Editing a minibinder against an Actinomycetes NUDIX hydrolase

Target, a NUDIX hydrolase from Actinomycetes: MMLHRKTDELTQWEIPGGKLEPGEEPEQTAVRELREEVGVEVDIERRLGEREFFQGDCRMVYTWFLAAITSGRPEPLEPIHDRLSYHHVAEWADMVDQLSPNSRNFISEVSRGGISL

Starting minibinder: NRVQREVMRALAESFKELARRQRELMRSGKPKKEIKEELREMMREFVRGTKALLEKYKDELDSSFLRRFYEEHKKLRKAYFREYRKLDQ

A model of the two together, with the target as the first chain:
Amino acid sequence: MMLHRKTDELTQWEIPGGKLEPGEEPEQTAVRELREEVGVEVDIERRLGEREFFQGDCRMVYTWFLAAITSGRPEPLEPIHDRLSYHHVAEWADMVDQLSPNSRNFISEVSRGGISL
Amino acid sequence: NRVQREVMRALAESFKELARRQRELMRSGKPKKEIKEELREMMREFVRGTKALLEKYKDELDSSFLRRFYEEHKKLRKAYFREYRKLDQ
Repeated sequence: MMLHRKTDELTQWEIPGGKLEPGEEPEQTAVRELREEVGVEVDIERRLGEREFFQGDCRMVYTWFLAAITSGRPEPLEPIHDRLSYHHVAEWADMVDQLSPNSRNFISEVSRGGISL
Repeated sequence: NRVQREVMRALAESFKELARRQRELMRSGKPKKEIKEELREMMREFVRGTKALLEKYKDELDSSFLRRFYEEHKKLRKAYFREYRKLDQ
């Protein structure tokens, strides 16, 4: 599932998520962000992997999880997101130019067999 | 400007009512699962109201204001789900 961000400055598809808050483990962040951004309860089923990349001199580390919705119907709760959608990995891979950098990296890892779904 | 102040005021008033309803529900004695479900539905209604508010005034709101609005909206949602998280205990 991805959220479509549409602002004057940026239009892209992105995986739900966000930065750690003080005292959080990455799994807790994932659960919290899905509540805040999508309005669902989830169980974190497994850690899928992580990837480093640099944005200028800043090192960015992304951790991906597989999660199952246990309650609620997904809806974009942030005003910057106008819609959400599900596609197969191959369909997202055909839309790489519309994906956020993190989402593009995730789809690339799944497509090349680096991450097993 | 005047429209911007009205939009921010409307957001604050809408959230004030949402927060009041949240407190009442949290104290209701209902099962926590039911409270969580109702709180999520109430947030969906709040968000729909927010989107309608922005659409009503879209021609009078610039990108600088919308960034401030989105940041305030995010702060309010975080506060709401911080209270919600207490039900995980």

All structures and binding effects described here are predicted by computation, not measured in a laboratory.

Design 1. E6M leaves predicted affinity about level with that of the template, the best design so far, which here is the starting sequence. Position 6 lies in the binder's first helix, and neither glutamate nor methionine makes steady contact with the target from there. The edit is not kept.

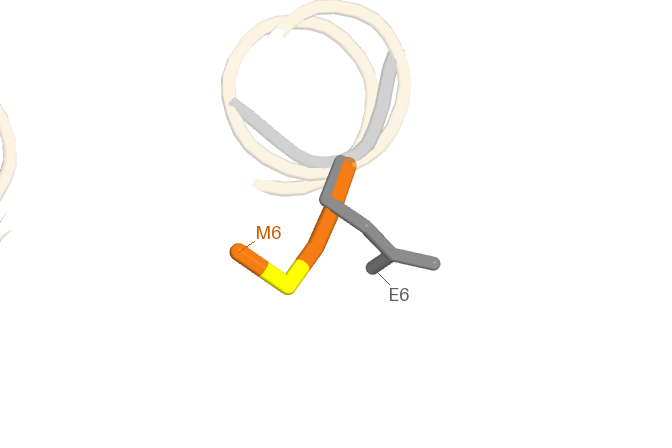
E6M, with no target residue near enough to draw; close-ups show the old side chain in gray, the new one in orange and target residues in blue. Only one of the repeated predictions is pictured each time, with dashes for its possible hydrogen bonds; a bond that most other predictions lack is treated as absent in the text.

Design 2. R40H+Y70F+F81I is expected to reduce affinity. In the template, R40 on helix 2 forms a salt bridge with target E41 and a hydrogen bond to target S71. On helix 3, Y70 rests against target P79 and I80, and F81 against target R35, E36 and L77. The variant cannot be placed reliably on the target, so the cost of each edit is unknown.

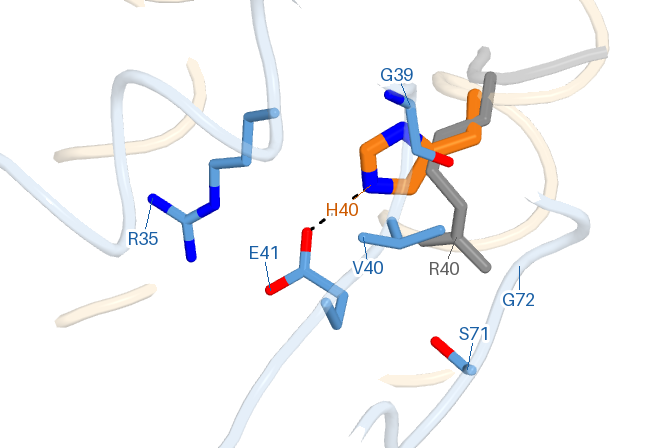
R40H among target R35, G39, E41 and S71.

Design 3. E37N+R40H+F81Y comes out behind in the prediction. On helix 2, N37 makes a hydrogen bond to target S71, which the glutamate only grazed. H40 bonds to the backbone of target G39 but, being shorter and mostly neutral, does not reproduce the salt bridge to target E41. Y81 gains a hydrogen bond to the backbone of target R35 and loses touch with target L77. The new bonds apparently do not repay these losses, and the template stays.

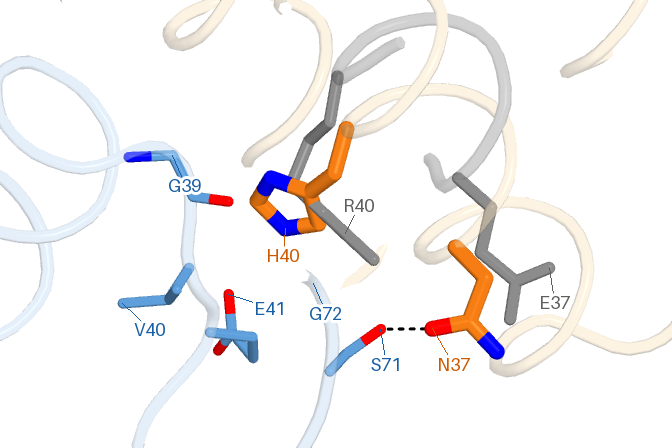
R40H and E37N beside target G39, E41 and S71.

Design 4. R40W+R77M+R85I is expected to be a much weaker binder. Each arginine had an acidic partner on the target: R40 paired with E41, R77 with E78 and R85 with E24. Binder R77 also donated a hydrogen bond to the backbone of target E36. No dependable pose emerges, plausibly because hydrophobic side chains cannot supply this charge pairing.

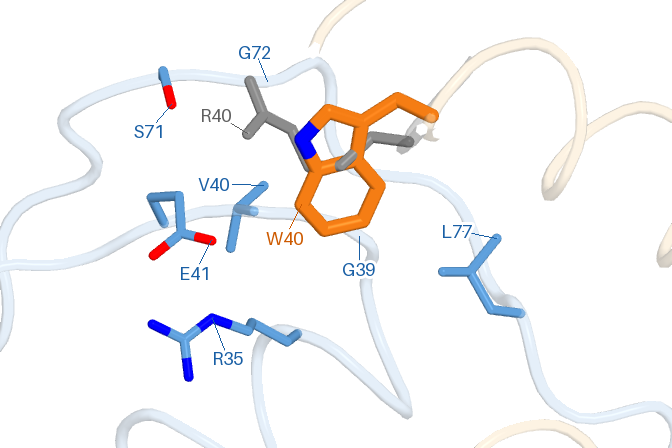
R40W near target R35, G39, E41, S71 and L77.

Design 5. R77K makes little difference to predicted affinity. From helix 3, lysine keeps the salt bridge with target E78, the hydrogen bond to the backbone of target E36 and the packing against target L77 and E78. Either long, positive side chain seems to serve, and the template retains arginine.

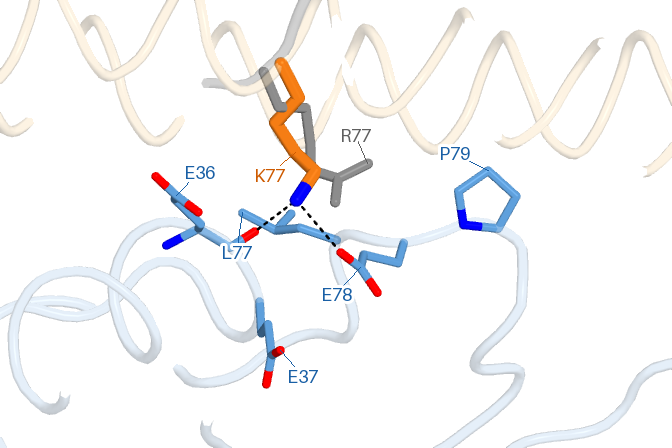
R77K with target E36, L77 and E78.

Design 6. K51D+R77A+K78I falls far behind in the prediction. Binder K51, on helix 2, donated a hydrogen bond to the backbone of target P76, which a charged aspartate cannot do. The other edits remove the salt bridges from binder R77 to target E78 and from binder K78 to target E21 and E36. The complex is too uncertain to interpret, but stripping positive charge from a face that meets so many glutamates is a likely cause.

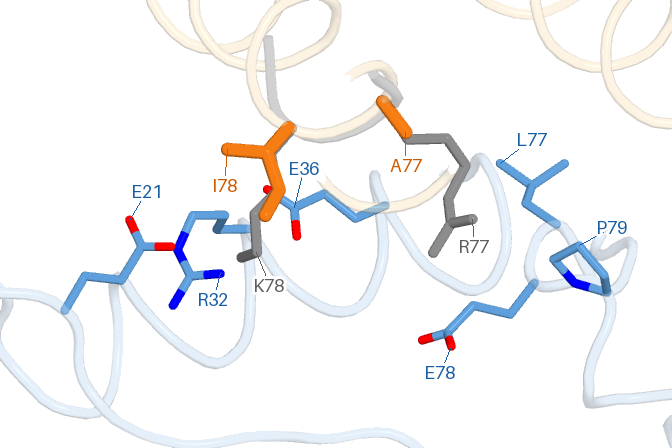
R77A and K78I, overlaid on the template's pose, with target E21, R32, E36 and E78.

Design 7. R67E is expected to leave affinity essentially unchanged. The helix 3 arginine formed a salt bridge with target E9, whereas glutamate finds no steady partner. Since even a charge reversal is tolerated, this pair probably contributes little. The template keeps R67.

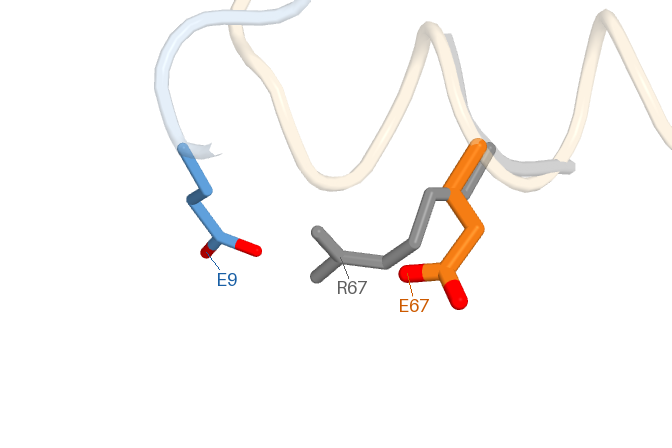
R67E opposite target E9.

Design 8. K51R is expected to enhance affinity. Lysine bonded to the backbone of target P76, and arginine extends this to the backbones of target E78 and H81. Its broad guanidinium group can donate hydrogen bonds in several directions, which appears to suit the carbonyls of this loop. This design becomes the template.

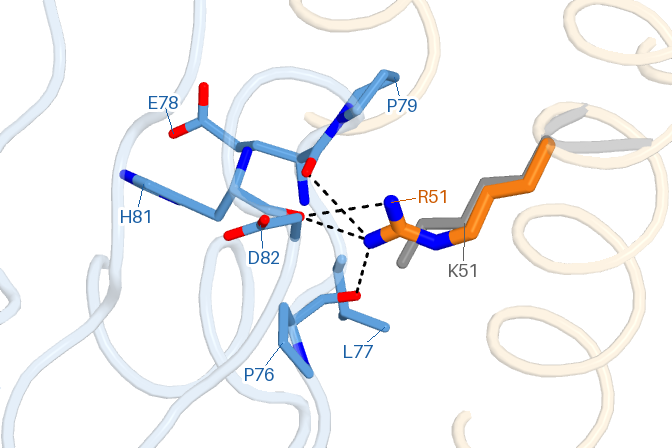
K51R at the target loop containing P76, E78 and H81.

Design 9. R44A is expected to be a weaker binder than the new template. R44, on helix 2, forms a salt bridge with target E75 and hydrogen bonds to the backbones of target G39 and R73. Alanine merely brushes target E75 and L77. It removes a close approach to the positive charge of target R73, but the lost bonds seem to matter more, and R44 stays.

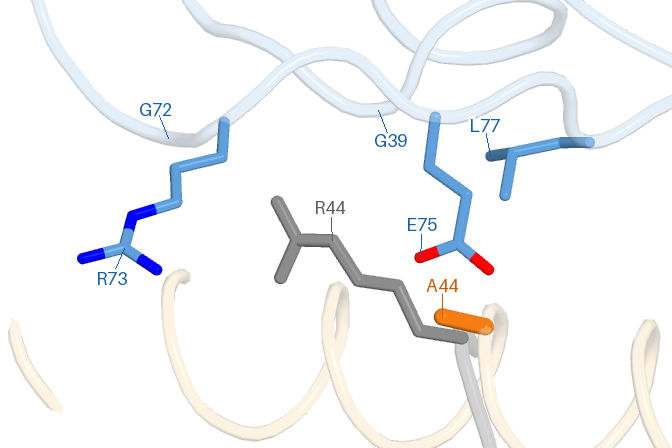
R44A with target G39, R73, E75 and L77.

Design 10. R51A is expected to reduce affinity sharply. A methyl group cannot replace the arginine's hydrogen bonds to the backbones of target P76, E78 and H81, and the binder no longer settles into a credible pose. Because this edit stands alone, it marks position 51 as a likely anchor of the interface.

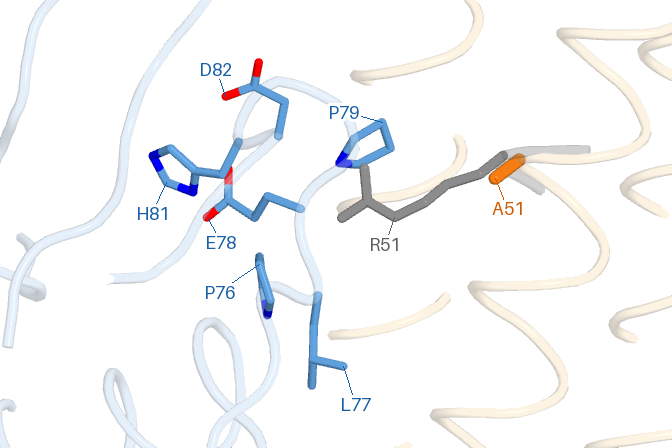
R51A beside target P76, E78 and H81.

Design 11. L66K comes out ahead in the prediction. The helix 3 leucine had no lasting contact with the target, while lysine reaches target D8 to form a salt bridge. Nearby, binder S63 gains a hydrogen bond to the same aspartate, and binder R85 is no longer close to the like charge of target R32. Engaging an unused acidic residue probably explains the gain, and K66 joins R51 in the template.

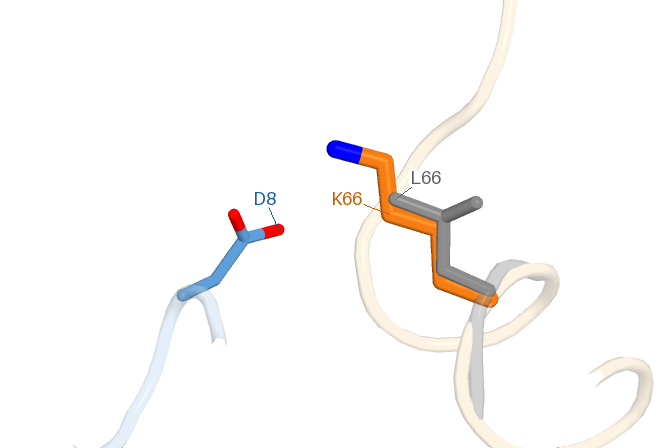
L66K next to target D8.

Design 12. R44A, now made on the template carrying K66, is expected to be a much weaker binder. Again the salt bridge to target E75 and the hydrogen bonds to the backbones of target G39 and R73 disappear, leaving alanine in faint contact with target E75 and L77. Binder R85 also returns to the vicinity of target R32, a repulsion that may add to the cost. The edit is dropped.

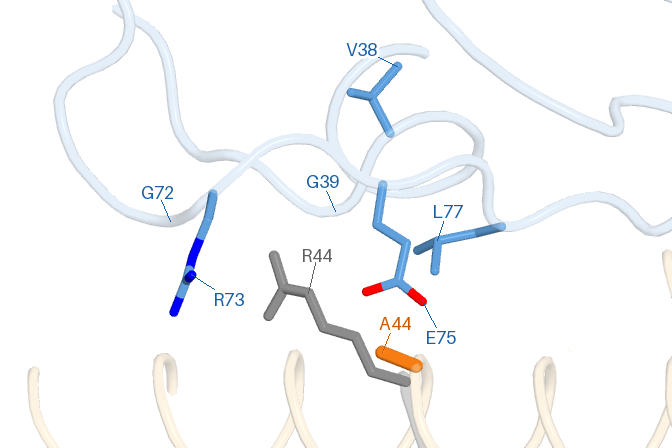
R44A facing target G39, R73, E75 and L77.

Design 13. A12K+V47A+R51K is expected to enhance affinity. Position 12, in helix 1, stays clear of the target, and A47 on helix 2 still sits against target L77, as valine did. The restored K51 bonds to the backbones of target P76 and H81, giving up target E78 but lying against target P79. Binder R77 loses its packing on target L77. These contacts do not clearly explain the gain, and no edit can be credited alone. All three enter the template.

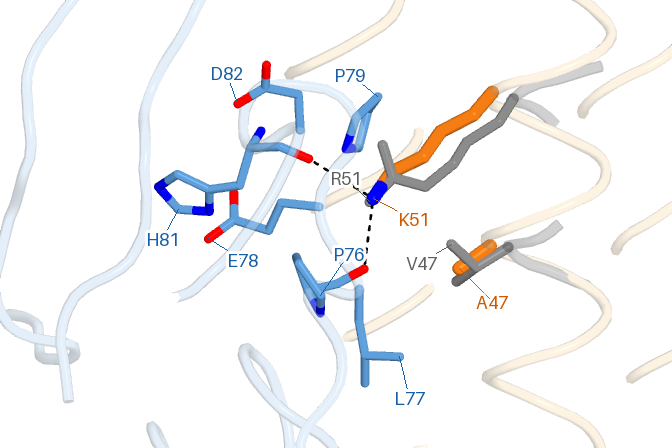
R51K and V47A with target P76, L77, P79 and H81.

Design 14. R44Y+K51Y+Y70E comes out far behind in the prediction, with no trustworthy pose. In the template, R44 bonds to the backbone of target G39, K51 holds the target's P76 to H81 loop, and Y70 lies against target T7, P79 and I80. Bulky tyrosines may fit poorly where flexible, positive side chains sat, while E70 trades an aromatic surface for a negative charge near an acidic region. Any of these could be responsible.

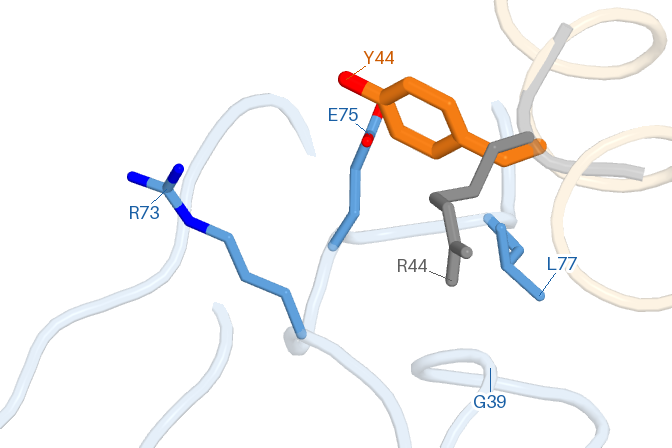
R44Y, overlaid on the template's pose, with target G39, R73, E75 and L77.

Design 15. N1S+A10S+R44A is expected to be a stronger binder. Neither the N-terminal serine nor S10 in helix 1 makes steady contact with the target. A44 gives up the hydrogen bond to target G39 and only skims target E75 and L77, while binder R48 now packs against target E75. Unlike in designs 9 and 12, the R44 being replaced already lacks its salt bridge to target E75 and its bond to target R73. That may make it cheaper to remove, though it does not explain a gain, and the serines' share is unknown. All three edits are carried forward.

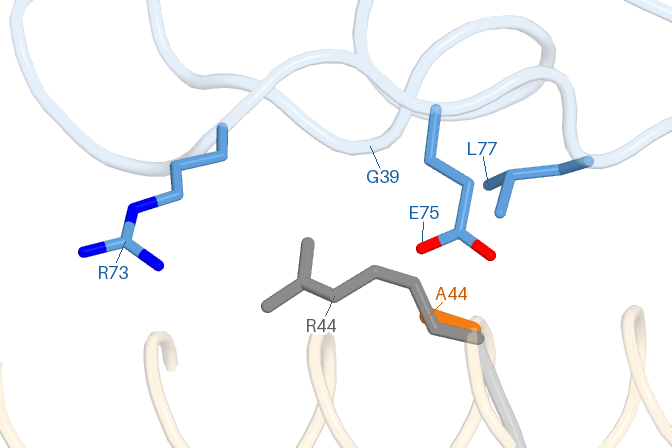
R44A near target G39, E75 and L77.

Design 16. R40F+K66L+Y84M is expected to reduce affinity greatly. F40 packs broadly against the target around G39, E41 and S71, but makes none of the arginine's polar bonds. L66 abandons the salt bridge to target D8. On helix 3, M84 loses the tyrosine's hydrogen bond to target E41 and its packing on target R35 and E41. Binder R85 also parts from target E24. Nonpolar contact seems a poor substitute for these pairings, and the template stands.

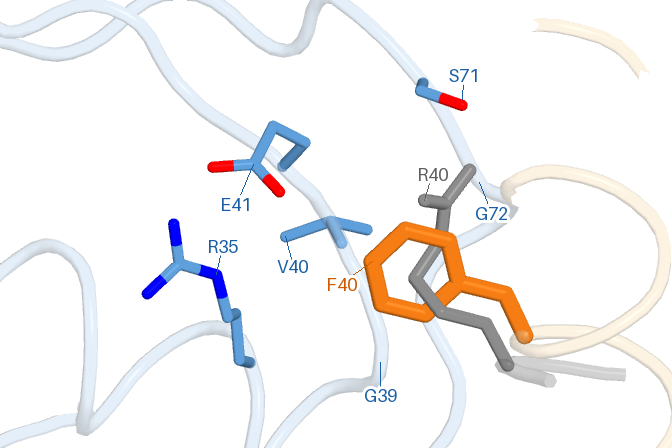
R40F against target R35, G39, E41 and S71.

Design 17. K56R+H73F+F81Y is expected to be a far weaker binder. Position 56, on helix 2, remains out of contact, and F73 on helix 3 rests on target P79 as histidine did. Y81 keeps target R35 and E36 but, as in design 3, loses target L77, while binder R77 stops packing on target E78. The added hydroxyl may displace the ring, although these modest shifts do not fully account for so large a drop. None of the edits is kept.

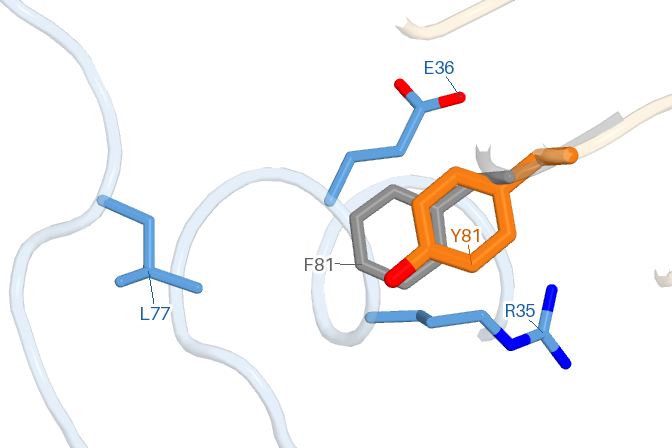
F81Y with target R35, E36 and L77.

Design 18. R67H comes out about even in the prediction. Histidine gives up the salt bridge to target E9 and forms nothing steady in its place. As with glutamate in design 7, the loss seems to matter little, and the template is unchanged.

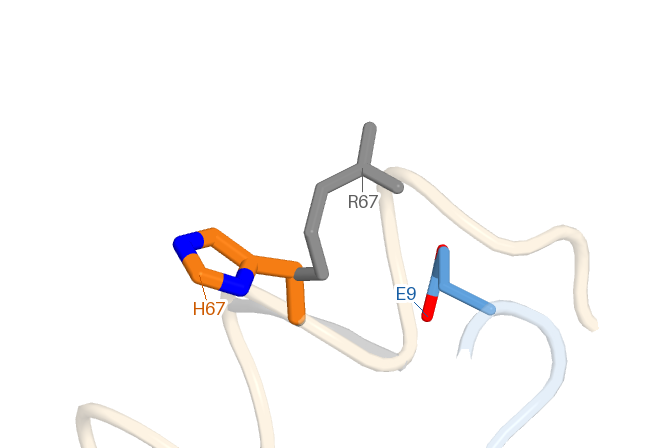
R67H opposite target E9.

The best overall is design 15, which differs from the start by N1S+A10S+A12K+R44A+V47A+L66K. Its interface is modelled with confidence, and it is expected to be a much stronger binder than the starting sequence.

Final minibinder: SRVQREVMRSLKESFKELARRQRELMRSGKPKKEIKEELREMMAEFARGTKALLEKYKDELDSSFKRRFYEEHKKLRKAYFREYRKLDQ

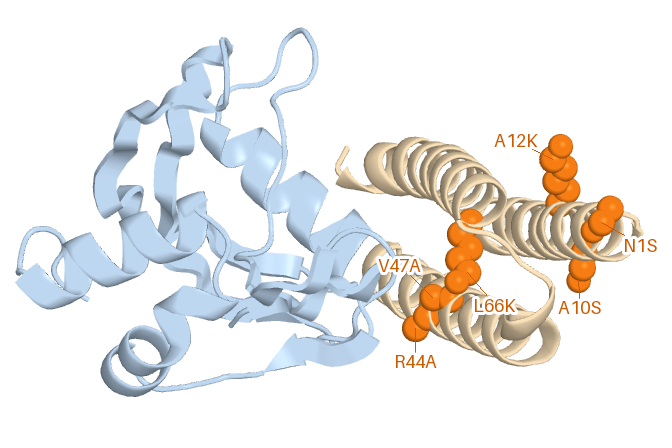
The final complex, with the target in pale blue, the binder in pale orange and side chains that differ from the start as orange spheres.

For this largely acidic site, the predictions favor long, positive side chains on binder helices 2 and 3. The clearest evidence comes from single edits: position 51 needs a donor such as lysine or arginine for the backbone of the target's P76 to H81 loop, and lysine at 66 benefits from target D8. Arginine and lysine both suit position 77, opposite target E78. Binder R40, R48 and K78 pair with target E41, E75 and E21/E36 respectively, and binder R85 with target E24, though none was tested alone. The charge pattern reverses at target R35, which is met by binder D88.

Between these charges, the favored design keeps rings against the target: binder Y70 and H73 on target P79, F81 on target R35, E36 and L77, and Y84 bonded to target E41. Alanine suffices at binder position 47, and position 67 tolerates losing its charge. Position 44 depends on context, with arginine preferred while it bridges to target E75.

The predictions argue against shortening position 51 to alanine and against replacing several charge-paired residues with hydrophobic ones. Every design that changes binder R40 or F81 also comes out behind, though always with other edits present, so both are best preserved.